The surface this binder covers is a patch of strands and adjoining loops that mixes hydrophobic and charged side chains. It belongs to large ribosomal subunit protein bL21 from Holospora, and the binder is a nanobody. All structures and binding outcomes here are model predictions, so experiments might show something different.

Target sequence: MYTVLKTGGKQYRVEQGRFLDVERLPCSVGDVLNLDGWSIQLEGAVLPAKILAVSLGEIKSKKVLIFKKKRRHNYRRKRGHRQVLTRVRIESIEI

Starting nanobody: QVQLQESGGGLVQPGGSLRLSCSASGSVSSFNLAGWYRQALGKQRELVANIHSNGNIYYIDSVKGRFTISRDNAKNMVYLQMNSLKPEDTAVYFCNALIPPLGYNDEPGDYWGQGTQVTVSS

Here is the predicted structure of the unmutated complex.
């Protein structure tokens, strides 16, 4: 059996007590989030799941430099980009 | 490196009050997020309340208006004042503290105490 969290148009495999970084959610640090997902049973049945999580706040993803030219330094700004994610801890999974 | 110890549990009658305390020992600079959880016999552990270093506080609906979480950052203490206790509040109560990651890819430090029994019975 495993559980899939769906949020922000993405899917994440989750377990109680695990931390993960998801697409940004409208929440503050410490907020309790009721998220939706599915539990995939050992026999293959798919059941809706309610996933309780605690927000740990916003975190920036690993810096990604997007640079497509031949590395000439011609005053063009190269800008690091980090997506803003919400870090959560999975508190419980209810089927 | 960090150890949490709860105290203040016990047996009380319905409508009674208890105050739980959680102390941290070891090399603790501060809690980023601290909270209380409880686990009743045969049930999963559930969040009761948490408090962030910025002052934000959360309670589950079943304890709102009855429980008050607070912290003393200078002493690395977290408290849970429990009033108007009900039999359904009977559980082992655990203190939890989260310390933010030092590096970008580090997982938060997740610390738990051993628990203190709270029993509400006539």
């Amino acid at each position: 059996m495993y559980t899939v969290l769906k949020t922000g148009g993405k899917q994440y495999r989750v377990e109680q007590g695990r931390f993960l970084d998801v697409e940004r959610l409208p929440c503050s640090v410490g907020d309790v989030l009721n998220l939706d997902g599915w539990s995939i049973q050992l026999e293959g049945a798919v059941l809706p799941a309610k996933i309780l999580a605690v927000s740990l706040g916003e975190i920036k993803s690993k810096k990604v430099l997007i640079f497509k030219k031949k590395r000439r330094h011609n005053y063009r700004r190269k800008r690091g980009h980090r997506q803003v994610l919400t870090r959560v801890r999975i508190e419980s999974i209810e089927i | 490196q960090v150890q949490l110890q709860e105290s203040g549990g016990g047996l009380v009658q319905p409508g009674g009050s208890l105050r739980l305390s959680c102390s941290a020992s070891g090399s603790v600079s501060s809690f980023n997020l601290a909270g209380w959880y409880r686990q009743a016999l045969g049930k999963q552990r559930e969040l009761v309340a948490n408090i962030h270093s910025n002052g934000n506080i959360y309670y589950i609906d079943s304890v709102k208006g009855r429980f008050t979480i607070s912290r003393d950052n200078a002493k690395n203490m977290v408290y849970l004042q429990m009033n108007s206790l009900k039999p359904e509040d009977t559980a082992v109560y655990f203190c939890n503290a989260l310390i933010p990651p030092l590096g970008y890819n580090d997982e938060p430090g997740d610390y738990w105490g051993q628990g203190t029994q709270v029993t509400v019975s006539s």

Residues are numbered sequentially along each chain, not by an antibody scheme. Every replacement is in the binder, and each variant is made from, and compared with, the best design so far, initially the starting nanobody.

In the binder's CDR2, H52 rests on target V29 and Y58 on target V32, while Y104 in CDR3 lies against target K60 and K62. Is H52F/Y58L/Y104S predicted to be a favourable change for binding?

Result: No, unfavourable. The model finds no reliable placement for this variant. Removing both tyrosine rings may cost packing surface, but the three replacements cannot be judged separately.

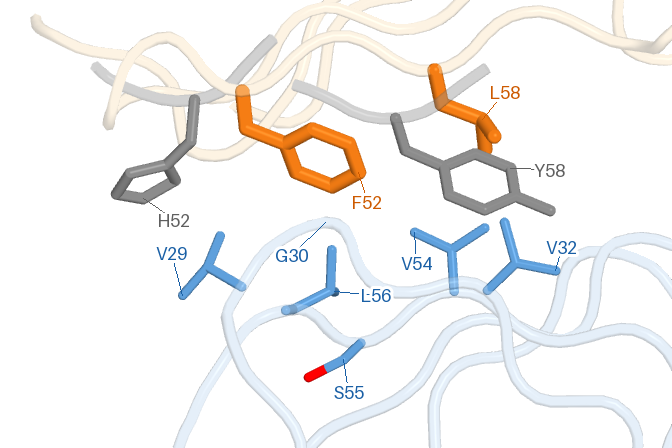
H52F and Y58L near target V29, G30 and V32, with old side chains in gray, new ones in orange and target residues in blue. Throughout, dashed lines are the polar contacts of just the one model drawn; the description keeps to bonds found in a majority of the models.

Binder L33 in CDR1 packs against target G30, N50 in CDR2 hydrogen-bonds to that glycine's backbone, and D110 in CDR3 touches target F19 and forms a salt bridge with R89. Does L33R/N50E/D110N make the modelled binder stickier?

Result: No, less sticky, and its position becomes uncertain. Asparagine cannot form the salt bridge, and glutamate cannot donate a hydrogen bond as N50 could. Either change might matter, as might the charge at 33.

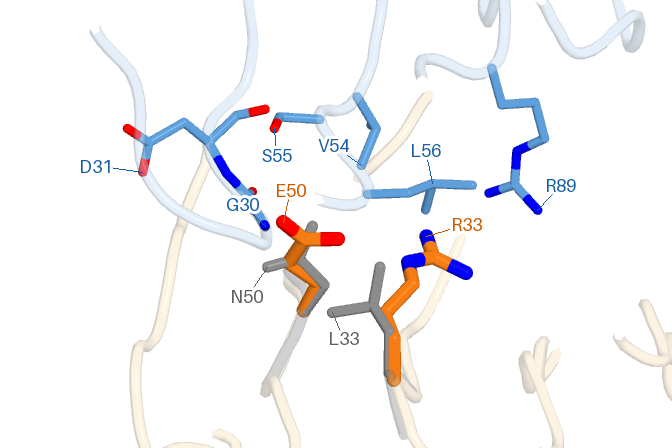
L33R and N50E, laid onto the earlier design's pose, near target G30, D31, V54 and R89.

Two CDR3 residues meet target R89: N96 through a hydrogen bond, and D110, which also touches F19, through a salt bridge. Is the N96Q/D110E variant predicted to bind more strongly?

Result: No, it appears to bind more weakly, with no dependable pose. Each replacement keeps its functional group but adds a carbon, which suggests that reach matters at one or both positions.

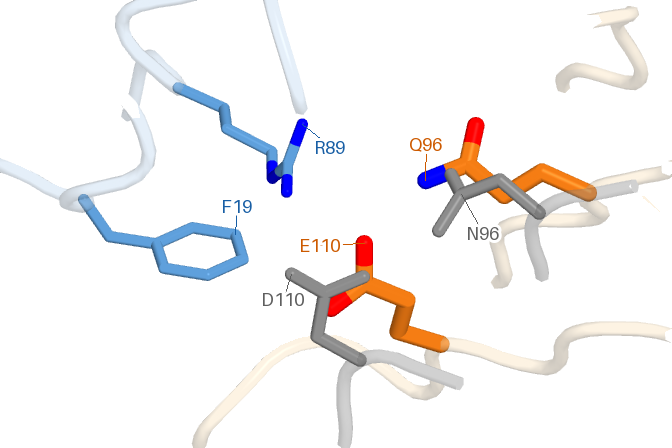
N96Q and D110E beside target F19 and R89.

Binder H52 sits against target V29. Judge H52F on its own: does predicted binding drop?

Result: Yes, it drops, and the model cannot settle on a complex. Phenylalanine would ordinarily suit a valine neighbour, so the contacts do not explain why the starting design takes it poorly.

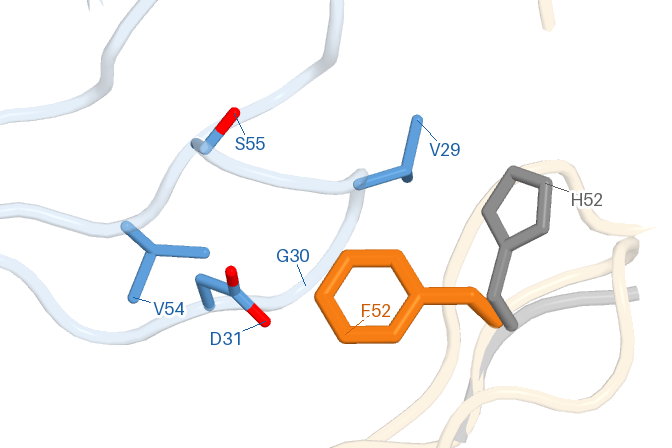
H52F, laid onto the earlier design's pose, near target V29, G30 and V54.

Binder N50 bonds to the backbone of target G30. In CDR3, P108 packs against target F19 and R87, and D110 touches F19 while pairing with R89. Is predicted binding gained or reduced with N50P/P108K/D110E?

Result: Reduced, and no trustworthy pose emerges. Proline removes the amide at 50, and lysine brings positive charge toward the target's arginines. Both are plausible causes, as is the longer acid at 110.

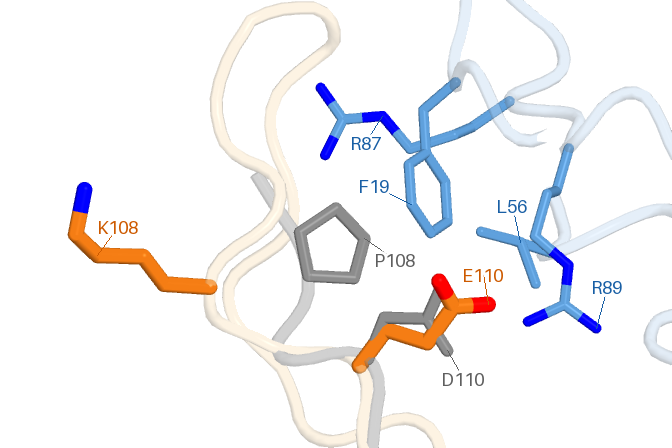
P108K and D110E, laid onto the earlier design's pose, near target F19, R87 and R89.

Binder Y58 covers target V32, and L98 in CDR3 nestles against target F19, L56 and R89. Does Y58L/L98P sacrifice predicted binding strength?

Result: Yes, strength is sacrificed, and the docking is unresolved. Proline may distort CDR3 at a hydrophobic contact, though losing the ring at 58 could also be responsible.

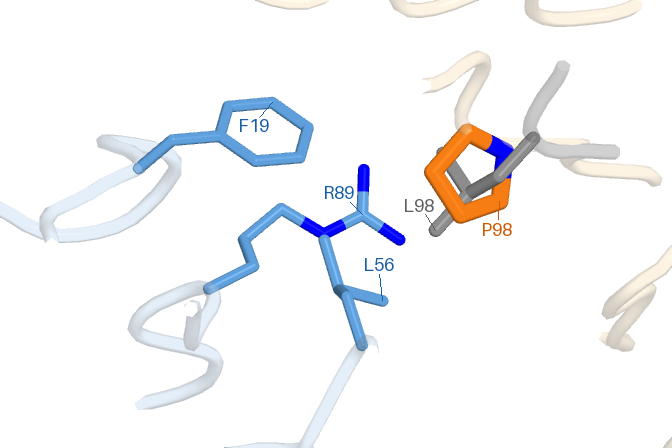
L98P beside target F19, L56 and R89.

The ring of binder P108 lies against target F19 and R87. Is P108L expected to favour binding?

Result: No, it is unfavourable, leaving no convincing arrangement of the two proteins. Leucine is also hydrophobic, so proline probably offers something more, such as a compact fit or a restrained CDR3 backbone.

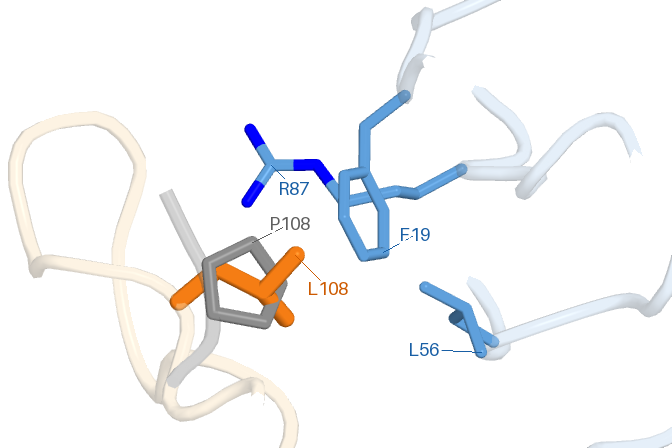
P108L beside target F19, L56 and R87.

Binder N56 in CDR2 only grazes target S28 and V29. Does N56K make the binder stickier in the prediction?

Result: Yes, stickier, and this becomes the best design so far. The lysine hydrogen-bonds to the backbone of target V29, packs against G30 and forms a salt bridge with D31. Binder N54 also gains a hydrogen bond to the V29 backbone. Lysine's length and positive charge likely let it engage an acidic spot that asparagine left unused.

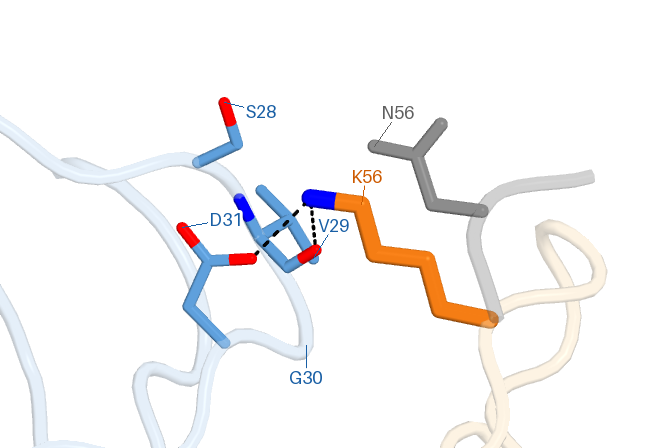
N56K beside target S28, V29, G30 and D31.

In the design carrying N56K, binder L33 packs against target V54. In CDR3, P101 brushes target R87, and D106 makes a backbone hydrogen bond to it. Is L33Y/P101A/D106Y predicted to bind more strongly?

Result: No, it appears comparable, and is not kept. Y33 touches target G30 as well as V54, A101 still only brushes R87, and Y106 retains the hydrogen bond. A bond made through the backbone can plausibly survive quite different side chains.

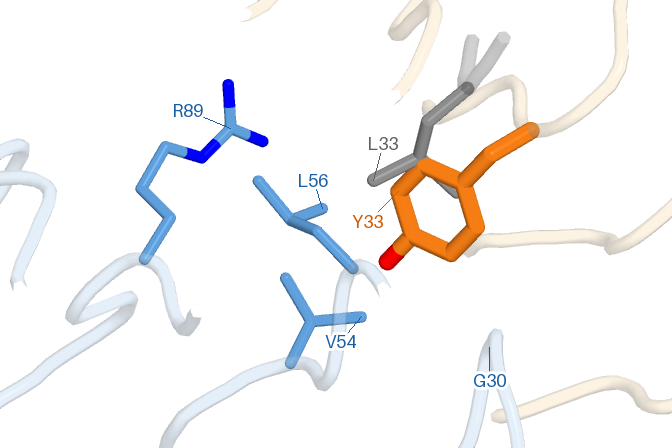
L33Y near target G30, V54 and L56.

Binder N96 hydrogen-bonds to target R89. Judge the N96T variant: does computed binding drop?

Result: Yes, it drops sharply, and the binder can no longer be placed with confidence. Threonine can form hydrogen bonds, but its short, branched side chain probably cannot put an oxygen where asparagine does.

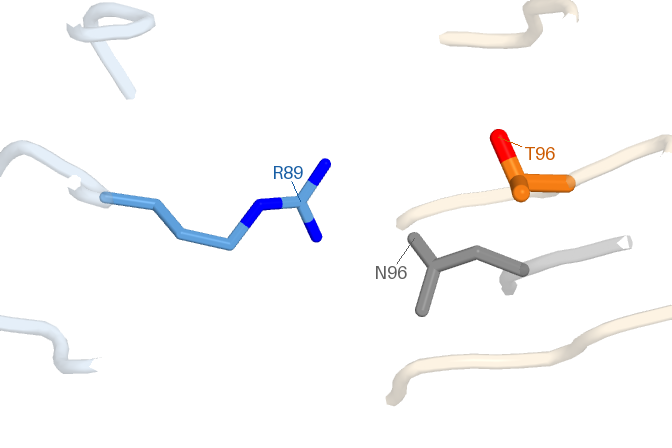
N96T beside target R89.

The same bond from binder N96 to target R89 is at stake with N96E. Is predicted binding gained or reduced?

Result: Reduced, with the binding geometry left in doubt. An acid might seem a natural partner for arginine, but glutamate is longer than asparagine and adds charge where binder D110 already pairs with R89. Alongside the threonine and glutamine variants, this suggests a need for asparagine's particular size and shape.

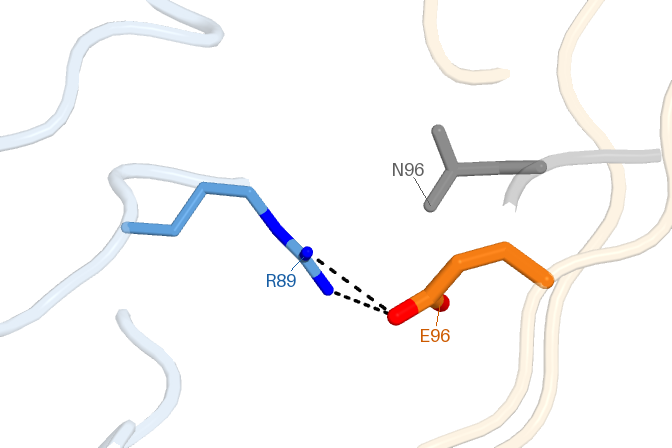
N96E beside target R89.

Binder P100 in CDR3 has no lasting contact with the target, while D106 makes its backbone hydrogen bond to target R87. Does P100A/D106E sacrifice modelled binding strength?

Result: No, strength improves greatly, and both replacements are carried forward. A100 packs against target L56, E106 keeps the bond to R87, and binder P101 gains a backbone hydrogen bond to R87. Removing a proline may let the loop settle closer to the target, although the longer acid could contribute too.

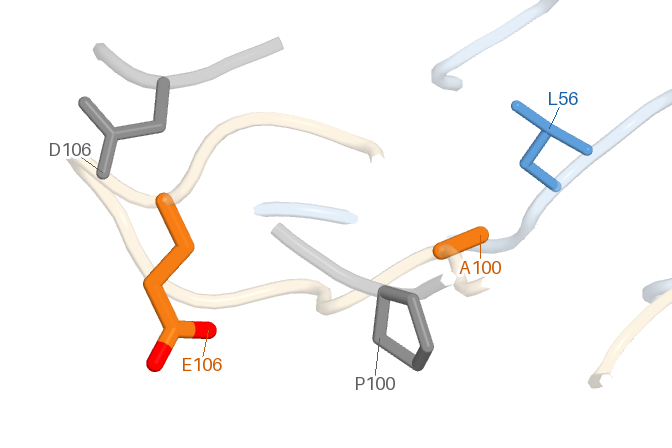
P100A and D106E, shown with target L56.

Within CDR3, L98 now packs against target F19 and L56, P101 has its backbone bond to target R87, and N105 makes no consistent contact. Is L98V/P101N/N105G predicted to be favourable?

Result: Yes, favourable, and all three join the best design so far. V98 and N101 preserve their predecessors' contacts, and G105 stays clear of the target. The gains lie elsewhere in the binder: L33 reaches target L56, A100 makes a backbone hydrogen bond to R87, and L102 packs against R87. A smaller side chain at 98 and a freer backbone may together improve the loop's fit, but no single replacement can be credited.

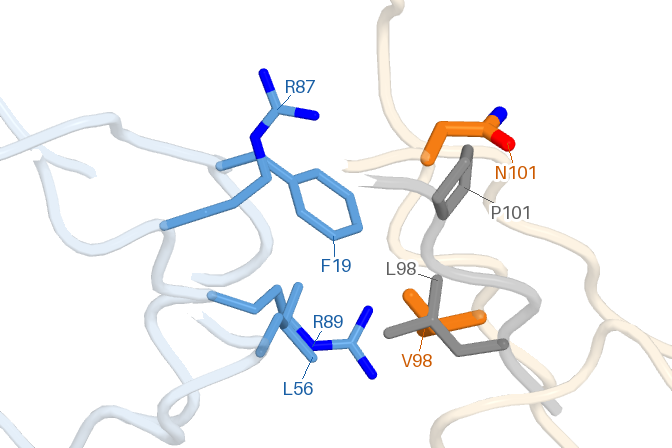
L98V and P101N near target F19, L56, R87 and R89.

By now binder N50 only lightly touches target V32, V54 and E91. Binder N96 bonds to target R89, and E106 has a backbone bond to R87. Does N50S/N96P/E106R make the modelled binder stickier?

Result: No, far less sticky, and no credible pose remains. Losing the amide at 96 is a likely cause, given the earlier variants there. Positive charge near target R87, or the serine, may add to the loss.

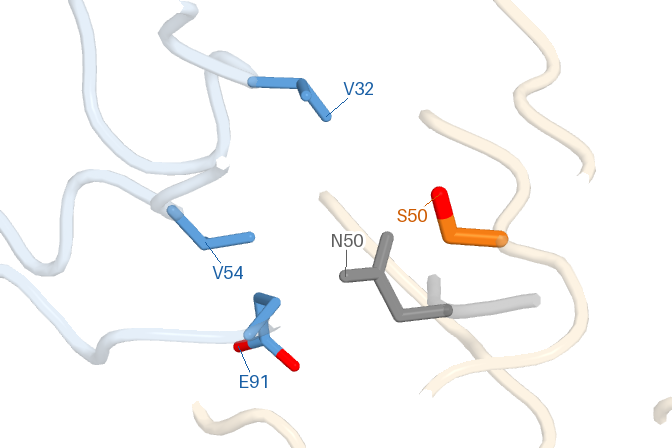
N50S near target V32, V54 and E91.

Binder L33 packs against target V54 and L56, binder N54 hydrogen-bonds to the backbone of target V29, and L102 in CDR3 lies on target G57, I59 and R87. Is L33Y/N54D/L102V predicted to bind more strongly?

Result: No, it appears to bind more weakly. Y33 keeps the leucine's contacts, but D54 loses hold of the target, and V102 trades its packing for a backbone bond to R87. Binder K56 loses its contacts with target V29 and G30, and framework L47 leaves target E91. New contacts from binder A100 to target L56, G103 to R87 and Y104 to L85 do not compensate. Aspartate's side chain cannot donate a hydrogen bond to a backbone carbonyl, which may loosen CDR2, though the shorter valine could also matter.

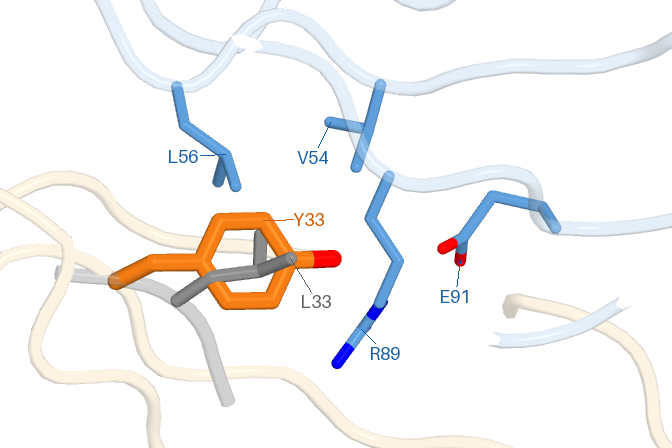
L33Y near target V54, L56, R89 and E91.

Binder H52 now rests on target V29 and G30, and E107 in CDR3 skims target R87. Judge the H52F/E107P variant: does predicted binding drop?

Result: No, it holds steady, so the best design so far is unchanged. F52 keeps both contacts and adds target L56, while P107 remains peripheral. Phenylalanine was unfavourable in the starting design; perhaps the contacts gained since then help the interface accommodate it.

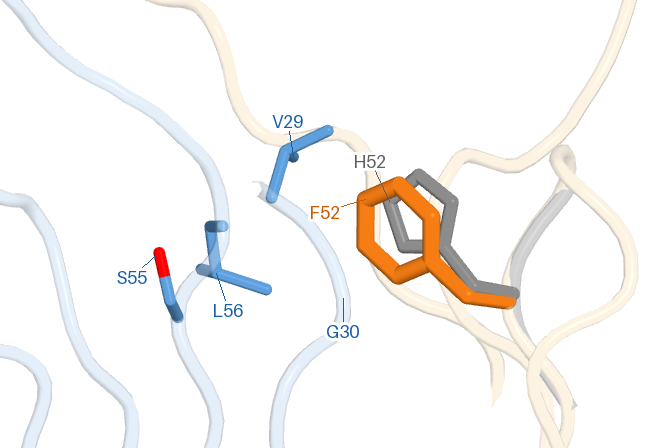
H52F near target V29, G30, S55 and L56.

Binder H52 touches target V29 and G30, and Y104 packs against target K62. Is predicted binding gained or reduced with H52F/Y104T?

Result: Neither; it is about the same, and the variant is not adopted. F52 again adds target L56, while T104 makes only glancing contact with target K60 and R82. Either both replacements matter little or their effects cancel.

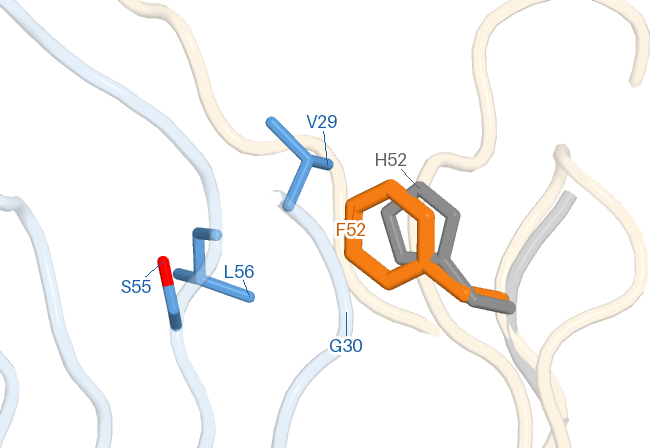
H52F beside target V29, G30 and L56.

The best design overall carries N56K/L98V/P100A/P101N/N105G/D106E. It is predicted to bind far better than the starting nanobody, with a confidently modelled interface.

Final nanobody: QVQLQESGGGLVQPGGSLRLSCSASGSVSSFNLAGWYRQALGKQRELVANIHSNGKIYYIDSVKGRFTISRDNAKNMVYLQMNSLKPEDTAVYFCNAVIANLGYGEEPGDYWGQGTQVTVSS

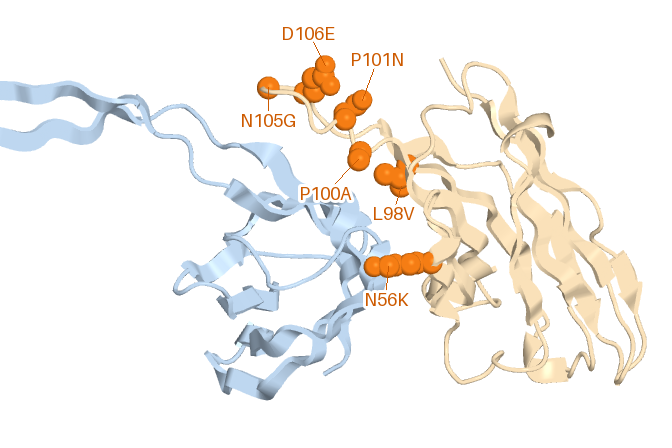
The whole final complex, with the target in pale blue, the binder in pale orange and the side chains that differ from the start as orange spheres.

On this target, the predictions favour precisely sized polar partners for R89: binder N96 and D110, joined by framework Y37, which also bonds to target E91. Around target V29, G30 and D31, they favour a long, positive side chain at binder 56, supported by asparagine at 54. Target F19, V54 and L56 suit modest hydrophobic side chains, supplied by binder L33, V98 and P108, while binder Y58 covers target V32 and L52. Target R87 is held by backbone hydrogen bonds from binder 100, 101 and 106 and by packing from L102 and P108. The favoured CDR3 has no proline at 100 or 101, though those replacements came in groups.

The clearest things to avoid are replacing binder N96 and swapping P108 for leucine. Changes to D110, Y58 or N50, proline at 98, aspartate at 54, valine at 102 and arginine at 33 or 106 also accompany weaker predicted binding, but only in combinations. Larger aromatic side chains at 33 and 52 can add contacts, yet no variant carrying them brings a predicted gain.